The nanobody covered a patch of a Streptomyces recombinase family protein made up of β-strands, the helices on either side of them and their connecting loops. This surface mixed hydrophobic side chains with polar and charged groups.

Target sequence: MRIPAQMRRHLPPSTAAYLRCYPYDAAGMPHHHWALDAYARHLNLPLPVVYFDNGRRVHRPEFKRLVRSVAGGQHDIVLIPGPWVFDLHAEQAEQRLRVLTVLGCQVVELPRPPW

Starting nanobody (VHH): QVQLQESGGGLVAAGGSLRLSCAASGNVPGIRQYGWYRQAPGKERELVASILRTGIAYYADSVKGRFTISRDNAKNTVYLAMASLKPEDTAVYYCAANNSLIIRLLDRSVSNYNYWGQGTQVTVSS

A model of the two together, with the target as the first chain:
Amino acid sequence: MRIPAQMRRHLPPSTAAYLRCYPYDAAGMPHHHWALDAYARHLNLPLPVVYFDNGRRVHRPEFKRLVRSVAGGQHDIVLIPGPWVFDLHAEQAEQRLRVLTVLGCQVVELPRPPW
Amino acid sequence: QVQLQESGGGLVAAGGSLRLSCAASGNVPGIRQYGWYRQAPGKERELVASILRTGIAYYADSVKGRFTISRDNAKNTVYLAMASLKPEDTAVYYCAANNSLIIRLLDRSVSNYNYWGQGTQVTVSS
């Protein structure tokens, strides 16, 4: 089915998730992905559209894509495993967090299991 | 600064219904999450329900299916519709709000919320 560009801008927002793999955490990434899916089901949310940045701290192409999608009205909620996905340094993480929240997106942190 | 004012409490027979209201004033656009807590005599405050700006809601197991949280953004008011009330629902009900940038929807701790109302008494008679 083809959706006109104007109608695509008016589609209901979907849930997003943002994941980041740091070099030392590659083995933990499937766990974070499964935790996000479980959390979305617990909240009765549709499965999130996942934006995943692997490995490289200076190049966040998926975060940039997420920001564009949020600015375009595609998402009103972003799930994260923790604020460290934005940066390991708290001030830089807060800056990225603020970008999403200024655009009207709510950022929801997963609780640690069991919840 | 945010001010919260509850209303709608009272005495009701078991099986009855009440609707609580919480009017928010001040820096309302900064509020990202509202919650309803209750405190029965001799017990700690417990989270009853919470709601995000998007309308996504969480309910304690003890009230699921009986209570509904909702919000009216035009009136800056959050509601708790309570049905099928039981004597165990007797408590002071508190409205709470937070303006945190990150939402922890399932966090039941009172420290998750920055602003609190004065409370409204709900009494359910047997």

All structures and binding effects described here were computed, and none was measured experimentally. Residues are numbered sequentially along each chain, without an antibody numbering scheme. Every replacement was made in the binder, and each variant was compared with the template, the best design up to that point.

## R32Q/R104K

Predicted affinity rose with R32Q/R104K, and this variant became the template. In CDR1, Q32 kept the backbone hydrogen bond that arginine had made to target Q106 and added further hydrogen bonding to it, as suits an amide that can both donate and accept. In CDR3, K104 still lay against target E109 but lost the salt bridge. Binder R53 also gained a hydrogen bond to the backbone of target G104. The new bonds may have outweighed the lost ion pair, although neither replacement was tested alone.

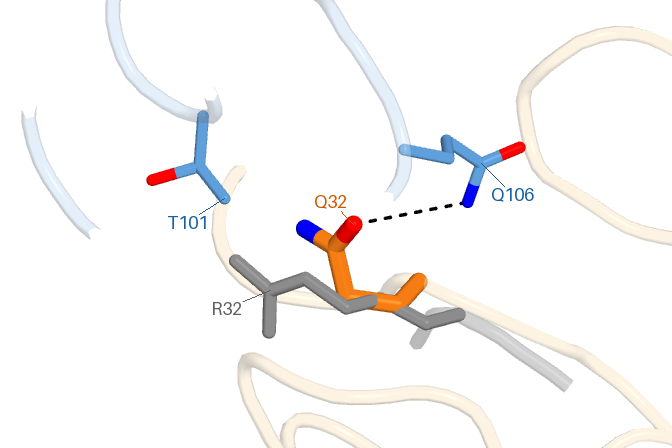
R32Q beside target T101 and Q106, with the old side chain in gray, the new one in orange and target residues in blue. The close-ups each come from a single predicted structure, whose polar contacts are dashed; the description keeps to bonds found in a majority of the models.

## R53K/I102F

The calculation strongly disfavored R53K/I102F, finding no reliable binding mode. In the template, R53 of CDR2 engaged target G104 and Q106, while I102 of CDR3 rested on target P83, L97 and E109. Lysine may not have reproduced arginine's hydrogen bonding, or phenylalanine may have been too bulky.

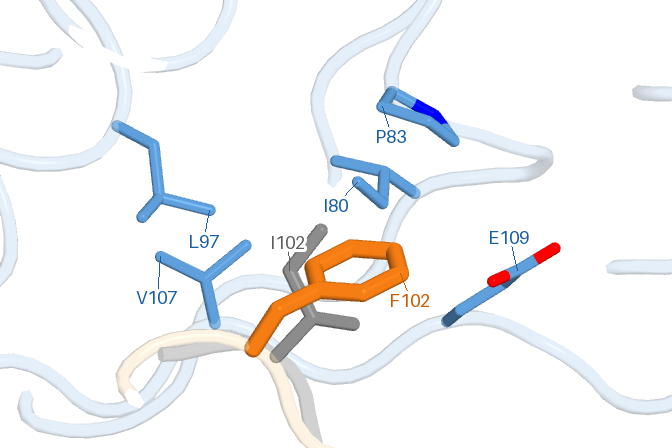
I102F with target I80, P83, L97, V107 and E109.

## T54Y

T54Y, in CDR2, was predicted to be beneficial and was carried forward. Threonine had contacted target D76 and hydrogen-bonded to Q106. Tyrosine gave up those hydrogen bonds but stayed against both residues, and it reached target G104, bonding to its backbone. Wider coverage of this loop was a plausible source of the gain.

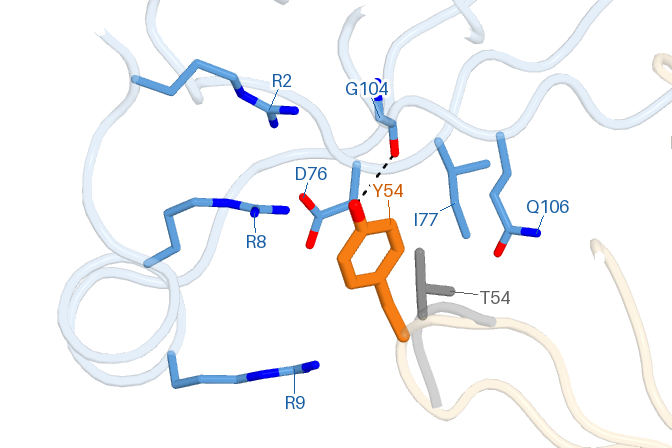
T54Y with target residues including D76, I77, G104 and Q106.

## R53G/L101G/L105I

The predicted effect of R53G/L101G/L105I was strongly negative, and the complex could not be modelled with confidence. The glycines removed the arginine that engaged target G104 and Q106 and the CDR3 leucine that lay along target E94, R98 and T101. Isoleucine reshaped the side chain facing target L43. Lost packing and added backbone flexibility could both have contributed.

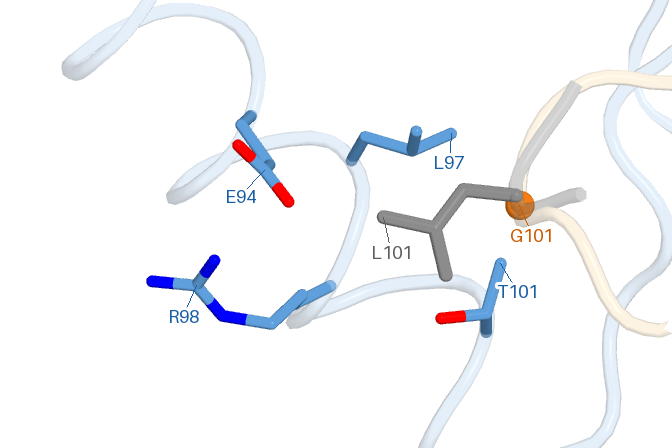
L101G with target E94, L97, R98 and T101.

## Q33M/Y54V/L101G

Predicted affinity fell sharply with Q33M/Y54V/L101G. Binder position 33 had no stable target contact as either residue. V54 lost tyrosine's hold on target G104, but kept D76 and Q106 and formed a backbone hydrogen bond to the latter. G101 only grazed target L97, T101 and V107, and binder I102 lost contact with target E109.

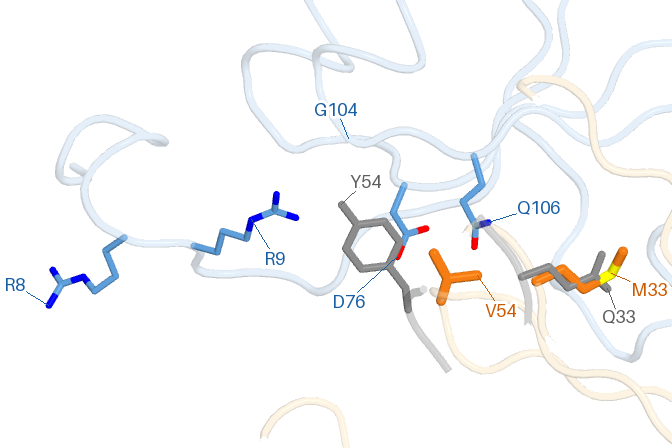
Y54V and Q33M, shown with target R8, R9, D76, G104 and Q106.

## L101G

On its own, L101G was expected to hurt binding greatly. Leucine had covered the helix bearing target E94, R98 and T101, whose side chains offer nonpolar carbon surface despite their polar groups. Glycine left only glancing contacts. This loss could by itself account for the two preceding results.

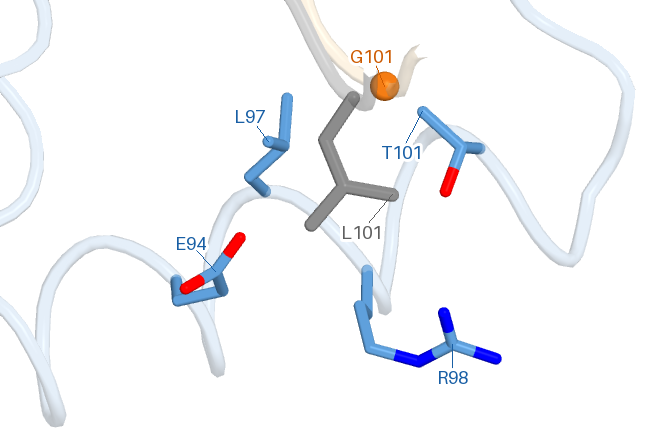
L101G against target E94, L97, R98 and T101.

## I56L/L101G

I56L/L101G was likewise predicted to be highly deleterious. In CDR2, L56 kept isoleucine's contact with target L45 but exchanged I77 for L43, while G101 again hardly reached the helix. The leucine evidently did not compensate, and its own effect remained unknown.

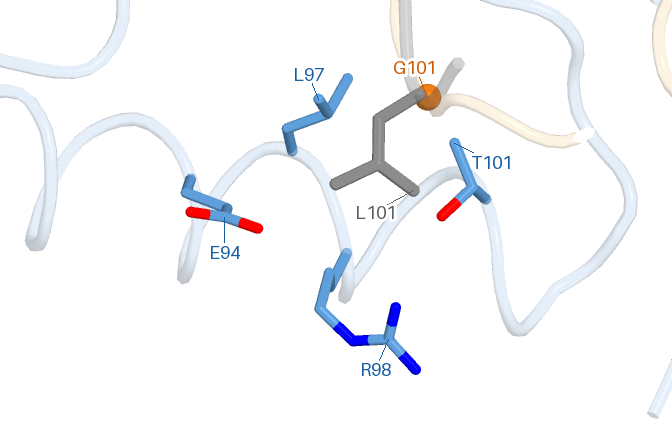
The L101G replacement near target E94, L97, R98 and T101.

## I103R

With I103R, predicted affinity dropped steeply and no dependable pose emerged. I103 had paired its backbone with target V107 and E109, as neighboring strands do in a sheet, and laid its side chain over Q106 and V108. A β-branched, hydrophobic residue suits that arrangement, which the long, charged arginine probably disrupted.

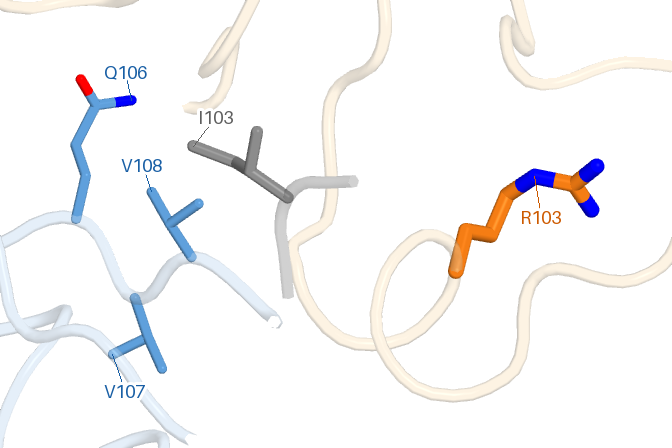
I103R, laid onto the template's pose, with target Q106, V107 and V108.

## L101G/L105F/L106S

L101G/L105F/L106S was predicted to be roughly neutral, and the template was retained. G101 again made only faint contact, and binder Y54 lost its packing against target G104. F105 met target L43, as leucine had. L106 had lain against target Y39 and P111, whereas serine lost P111 but hydrogen-bonded to Y39. Since L101G alone was so costly in the model, the other replacements apparently offset it, through the larger ring, the new hydrogen bonding or both.

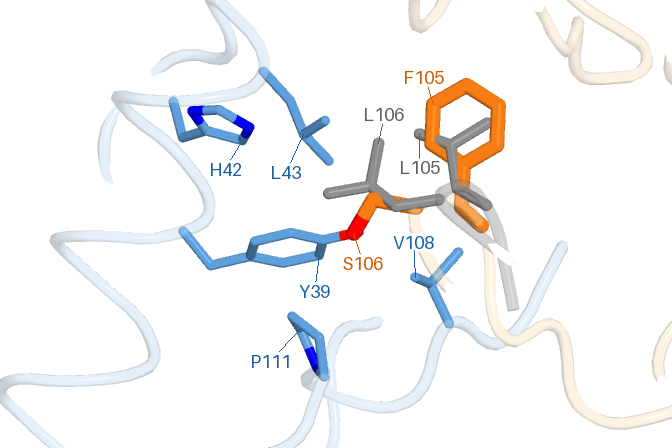
L106S and L105F with target Y39, H42, L43, V108 and P111.

## Q33M

Q33M alone left predicted affinity essentially unchanged and was not kept. Neither glutamine nor methionine made a lasting contact from this CDR1 position, so the change in polarity probably mattered little to the interface.

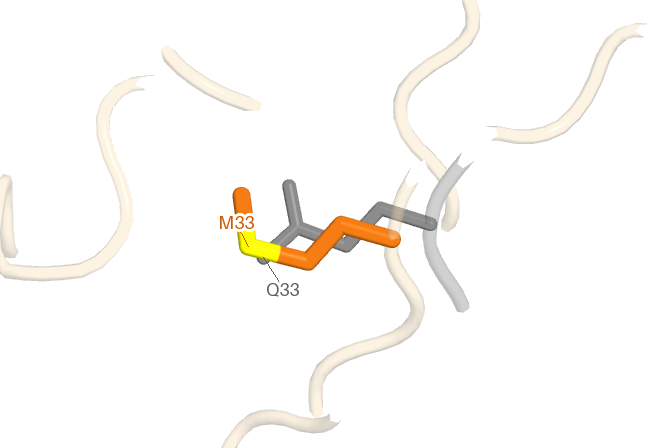
Q33M, with no target residue close enough to be drawn.

## L52K/Y54L/L101A

The calculation weighed heavily against L52K/Y54L/L101A and gave no trustworthy complex. Lysine put a charge where L52 of CDR2 had brushed target I77, Q106 and V108. L54 lacked tyrosine's hydroxyl, and alanine was probably too short to cover the helix as L101 had. Their separate effects could not be resolved.

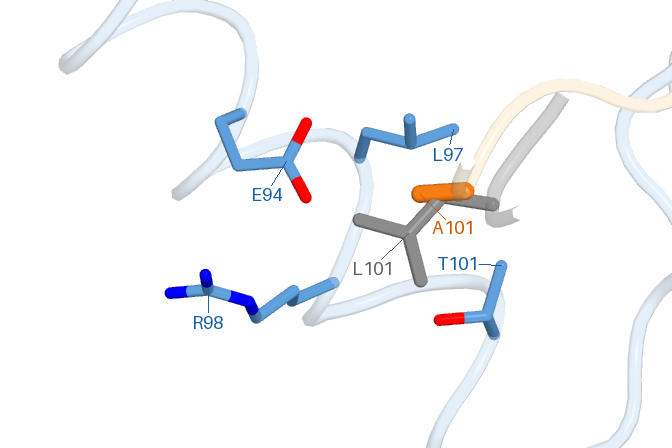
L101A with target E94, L97, R98 and T101.

## V110P

The predicted effect of V110P was negligible, and the template stood. This CDR3 position formed no persistent target contact before or after, and the loop seemed to tolerate proline's backbone constraint there.

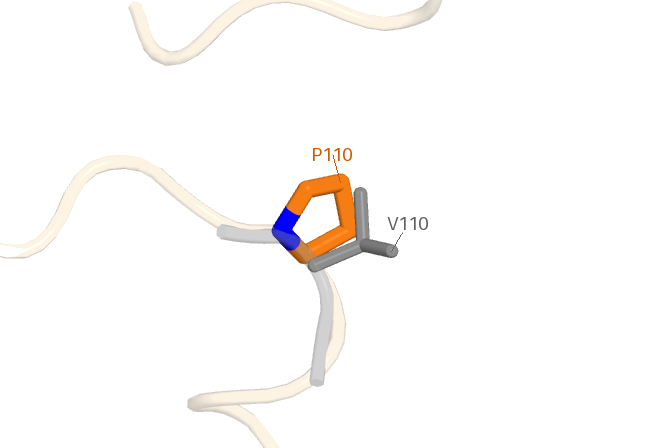
V110P, with no target residue within drawing range.

## Y54V/Y58K/L106D

Y54V/Y58K/L106D was favored by the calculation and became the new template. V54 gave up target G104 but stayed against D76 and Q106, restoring the backbone hydrogen bond to Q106. In CDR2, K58 hydrogen-bonded to target H42, where tyrosine had made no regular contact. D106 kept leucine's contact with target P111 and hydrogen-bonded to Y39, echoing the earlier serine. Polar partners thus seemed to suit the helix carrying Y39 and H42, although no single replacement could be credited.

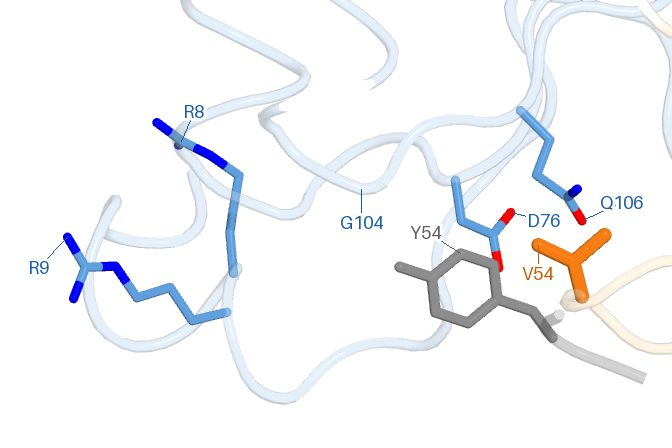
Y54V with target R8, R9, D76, G104 and Q106.

## L101Y/D106M

A large fall in predicted affinity followed L101Y/D106M. Y101 met the same target residues as leucine, E94, R98 and T101. M106 lay against target Y39, H42 and P111 but lost the hydrogen bond to Y39, and binder I103 lost contact with target Q106. The missing bond or a poorer fit of the aromatic ring may have been responsible, but the contacts did not fully explain so large a fall.

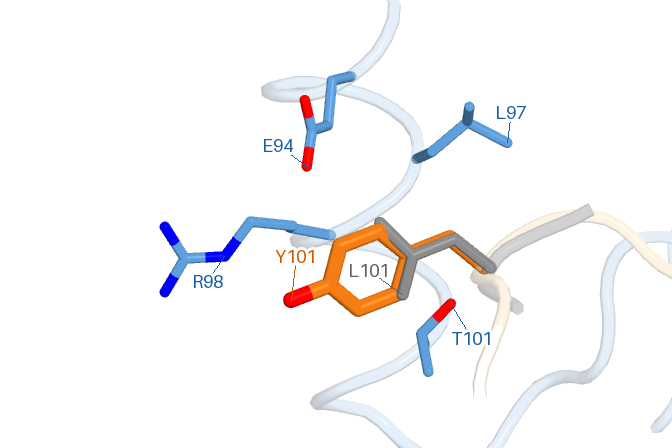
L101Y with target E94, L97, R98 and T101.

## V54P/K104H

V54P/K104H was expected neither to help nor to hurt appreciably, and it was not adopted. Proline, which has no backbone NH, lost the hydrogen bond to target Q106 and settled against D76 and I77. H104 lay against target E109 and hydrogen-bonded to it, whereas lysine had by then only skimmed it. The changes may have cancelled, or each may have been minor.

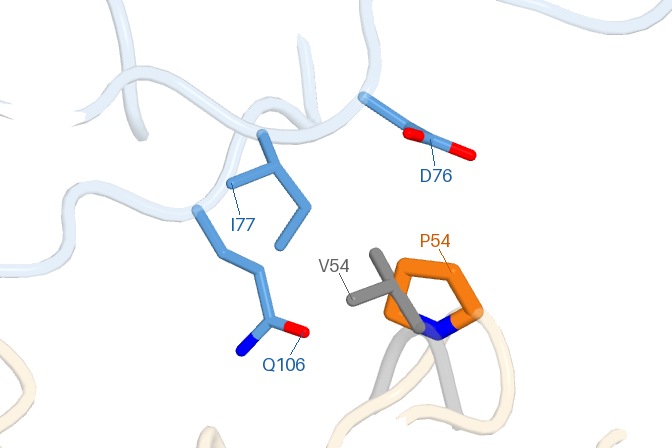
V54P with target D76, I77 and Q106.

## L52P/K58R/I102D

L52P/K58R/I102D was predicted to be severely deleterious, leaving the binding mode uncertain. Aspartate brought a charge to the site where I102 had covered hydrophobic target P83 and L97, close to acidic E109. Proline could have distorted CDR2 where L52 had lightly met target Q106 and V108, and arginine altered the group bonding to target H42. Any of these might have contributed.

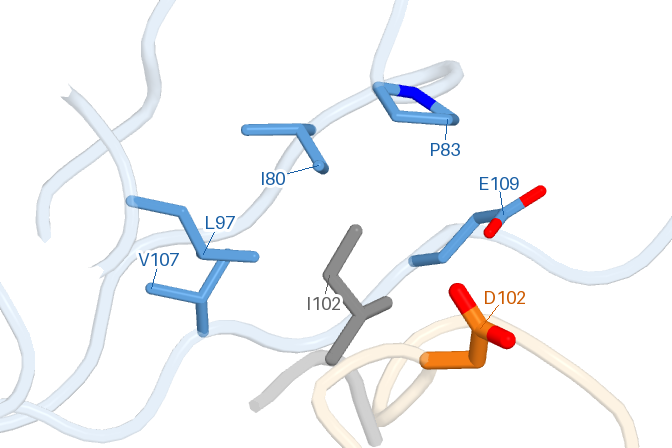
I102D, laid onto the template's pose, with target I80, P83, L97, V107 and E109.

## L52Y/V54H

Predicted affinity declined markedly with L52Y/V54H, and again no pose was convincing. L52 had only slight contact with target Q106 and V108, while V54 sat against D76 and Q106. Because position 54 had already accepted a ring, tyrosine at 52 was the likelier cause, perhaps by crowding the loop, though it was not isolated.

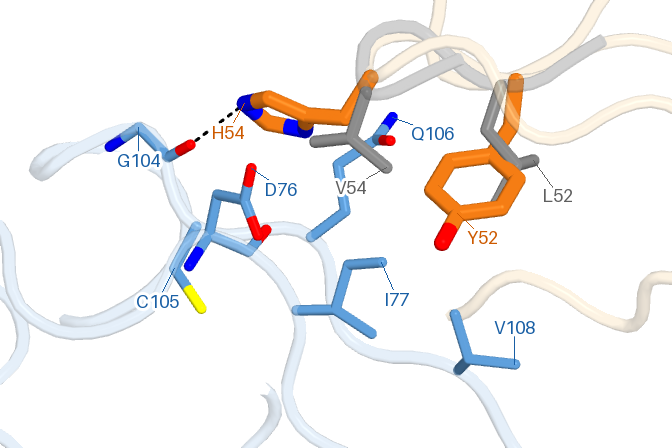
V54H and L52Y with target D76, I77, G104, C105, Q106 and V108.

## R53N/I102H/I103V

The predicted effect of R53N/I102H/I103V was negative, so the template remained. N53 kept target Q106 but lost the bond to G104. H102 retained target P83 and L97, reached V107 and hydrogen-bonded to E109. V103 preserved the strand pairing and its contact with target V108 but no longer touched Q106. Elsewhere, binder L101 gained a backbone hydrogen bond to target T101 and binder K104 closed on E109, while Q32 lost part of its bonding to Q106. The losses around target G104 and Q106 apparently outweighed the gains.

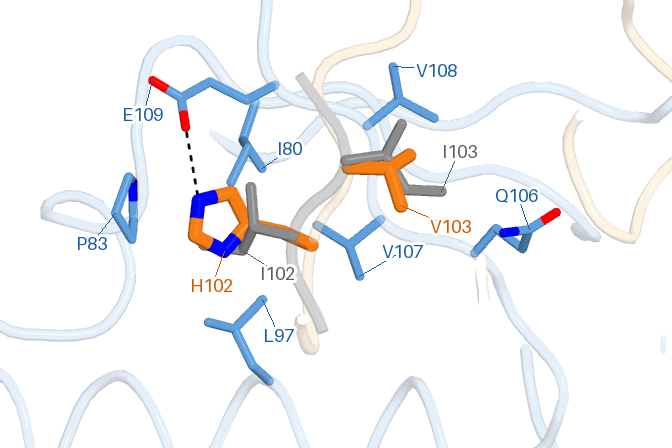
I102H and I103V with target residues including P83, L97, Q106, V108 and E109.

## The resulting design

The best design overall came from the Y54V/Y58K/L106D variant and differed from the start by R32Q/T54V/Y58K/R104K/L106D. The calculation strongly favored it over the starting nanobody, and its interface was modelled with confidence.

Final sequence: QVQLQESGGGLVAAGGSLRLSCAASGNVPGIQQYGWYRQAPGKERELVASILRVGIAKYADSVKGRFTISRDNAKNTVYLAMASLKPEDTAVYYCAANNSLIIKLDDRSVSNYNYWGQGTQVTVSS

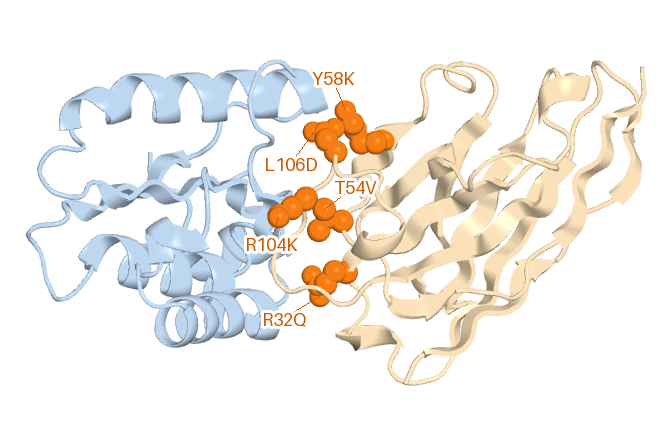
The whole final complex, with the target in pale blue, the binder in pale orange and side chains that differ from the start as orange spheres.

The predictions favored a hydrophobic CDR3 segment paired with the target strand. Binder I103 supplied the backbone pairing with target V107 and E109, L101 covered the helix at E94, R98 and T101, and I102 covered P83 and L97. Nonpolar side chains at binder positions 56 and 105 met target L45 and L43.

Around this core, the favored designs offered hydrogen-bonding partners: binder Q32 and R53 for target Q106, R53 also for the G104 backbone, K58 for H42, and a short polar residue such as D106 for Y39. These preferences came from combined replacements and were therefore less certain. Tyrosine at position 54 was favored over threonine, and valine and proline were accommodated alongside other changes. Positions 33 and 110 tolerated the replacements tried, and a salt bridge to target E109 appeared dispensable.

The clearest changes to avoid were arginine at binder position 103 and glycine at 101, the latter offset only in combination with L105F/L106S. Every variant that altered L52, R53 or I102 was also disfavored, which argued for keeping them, although none was replaced alone.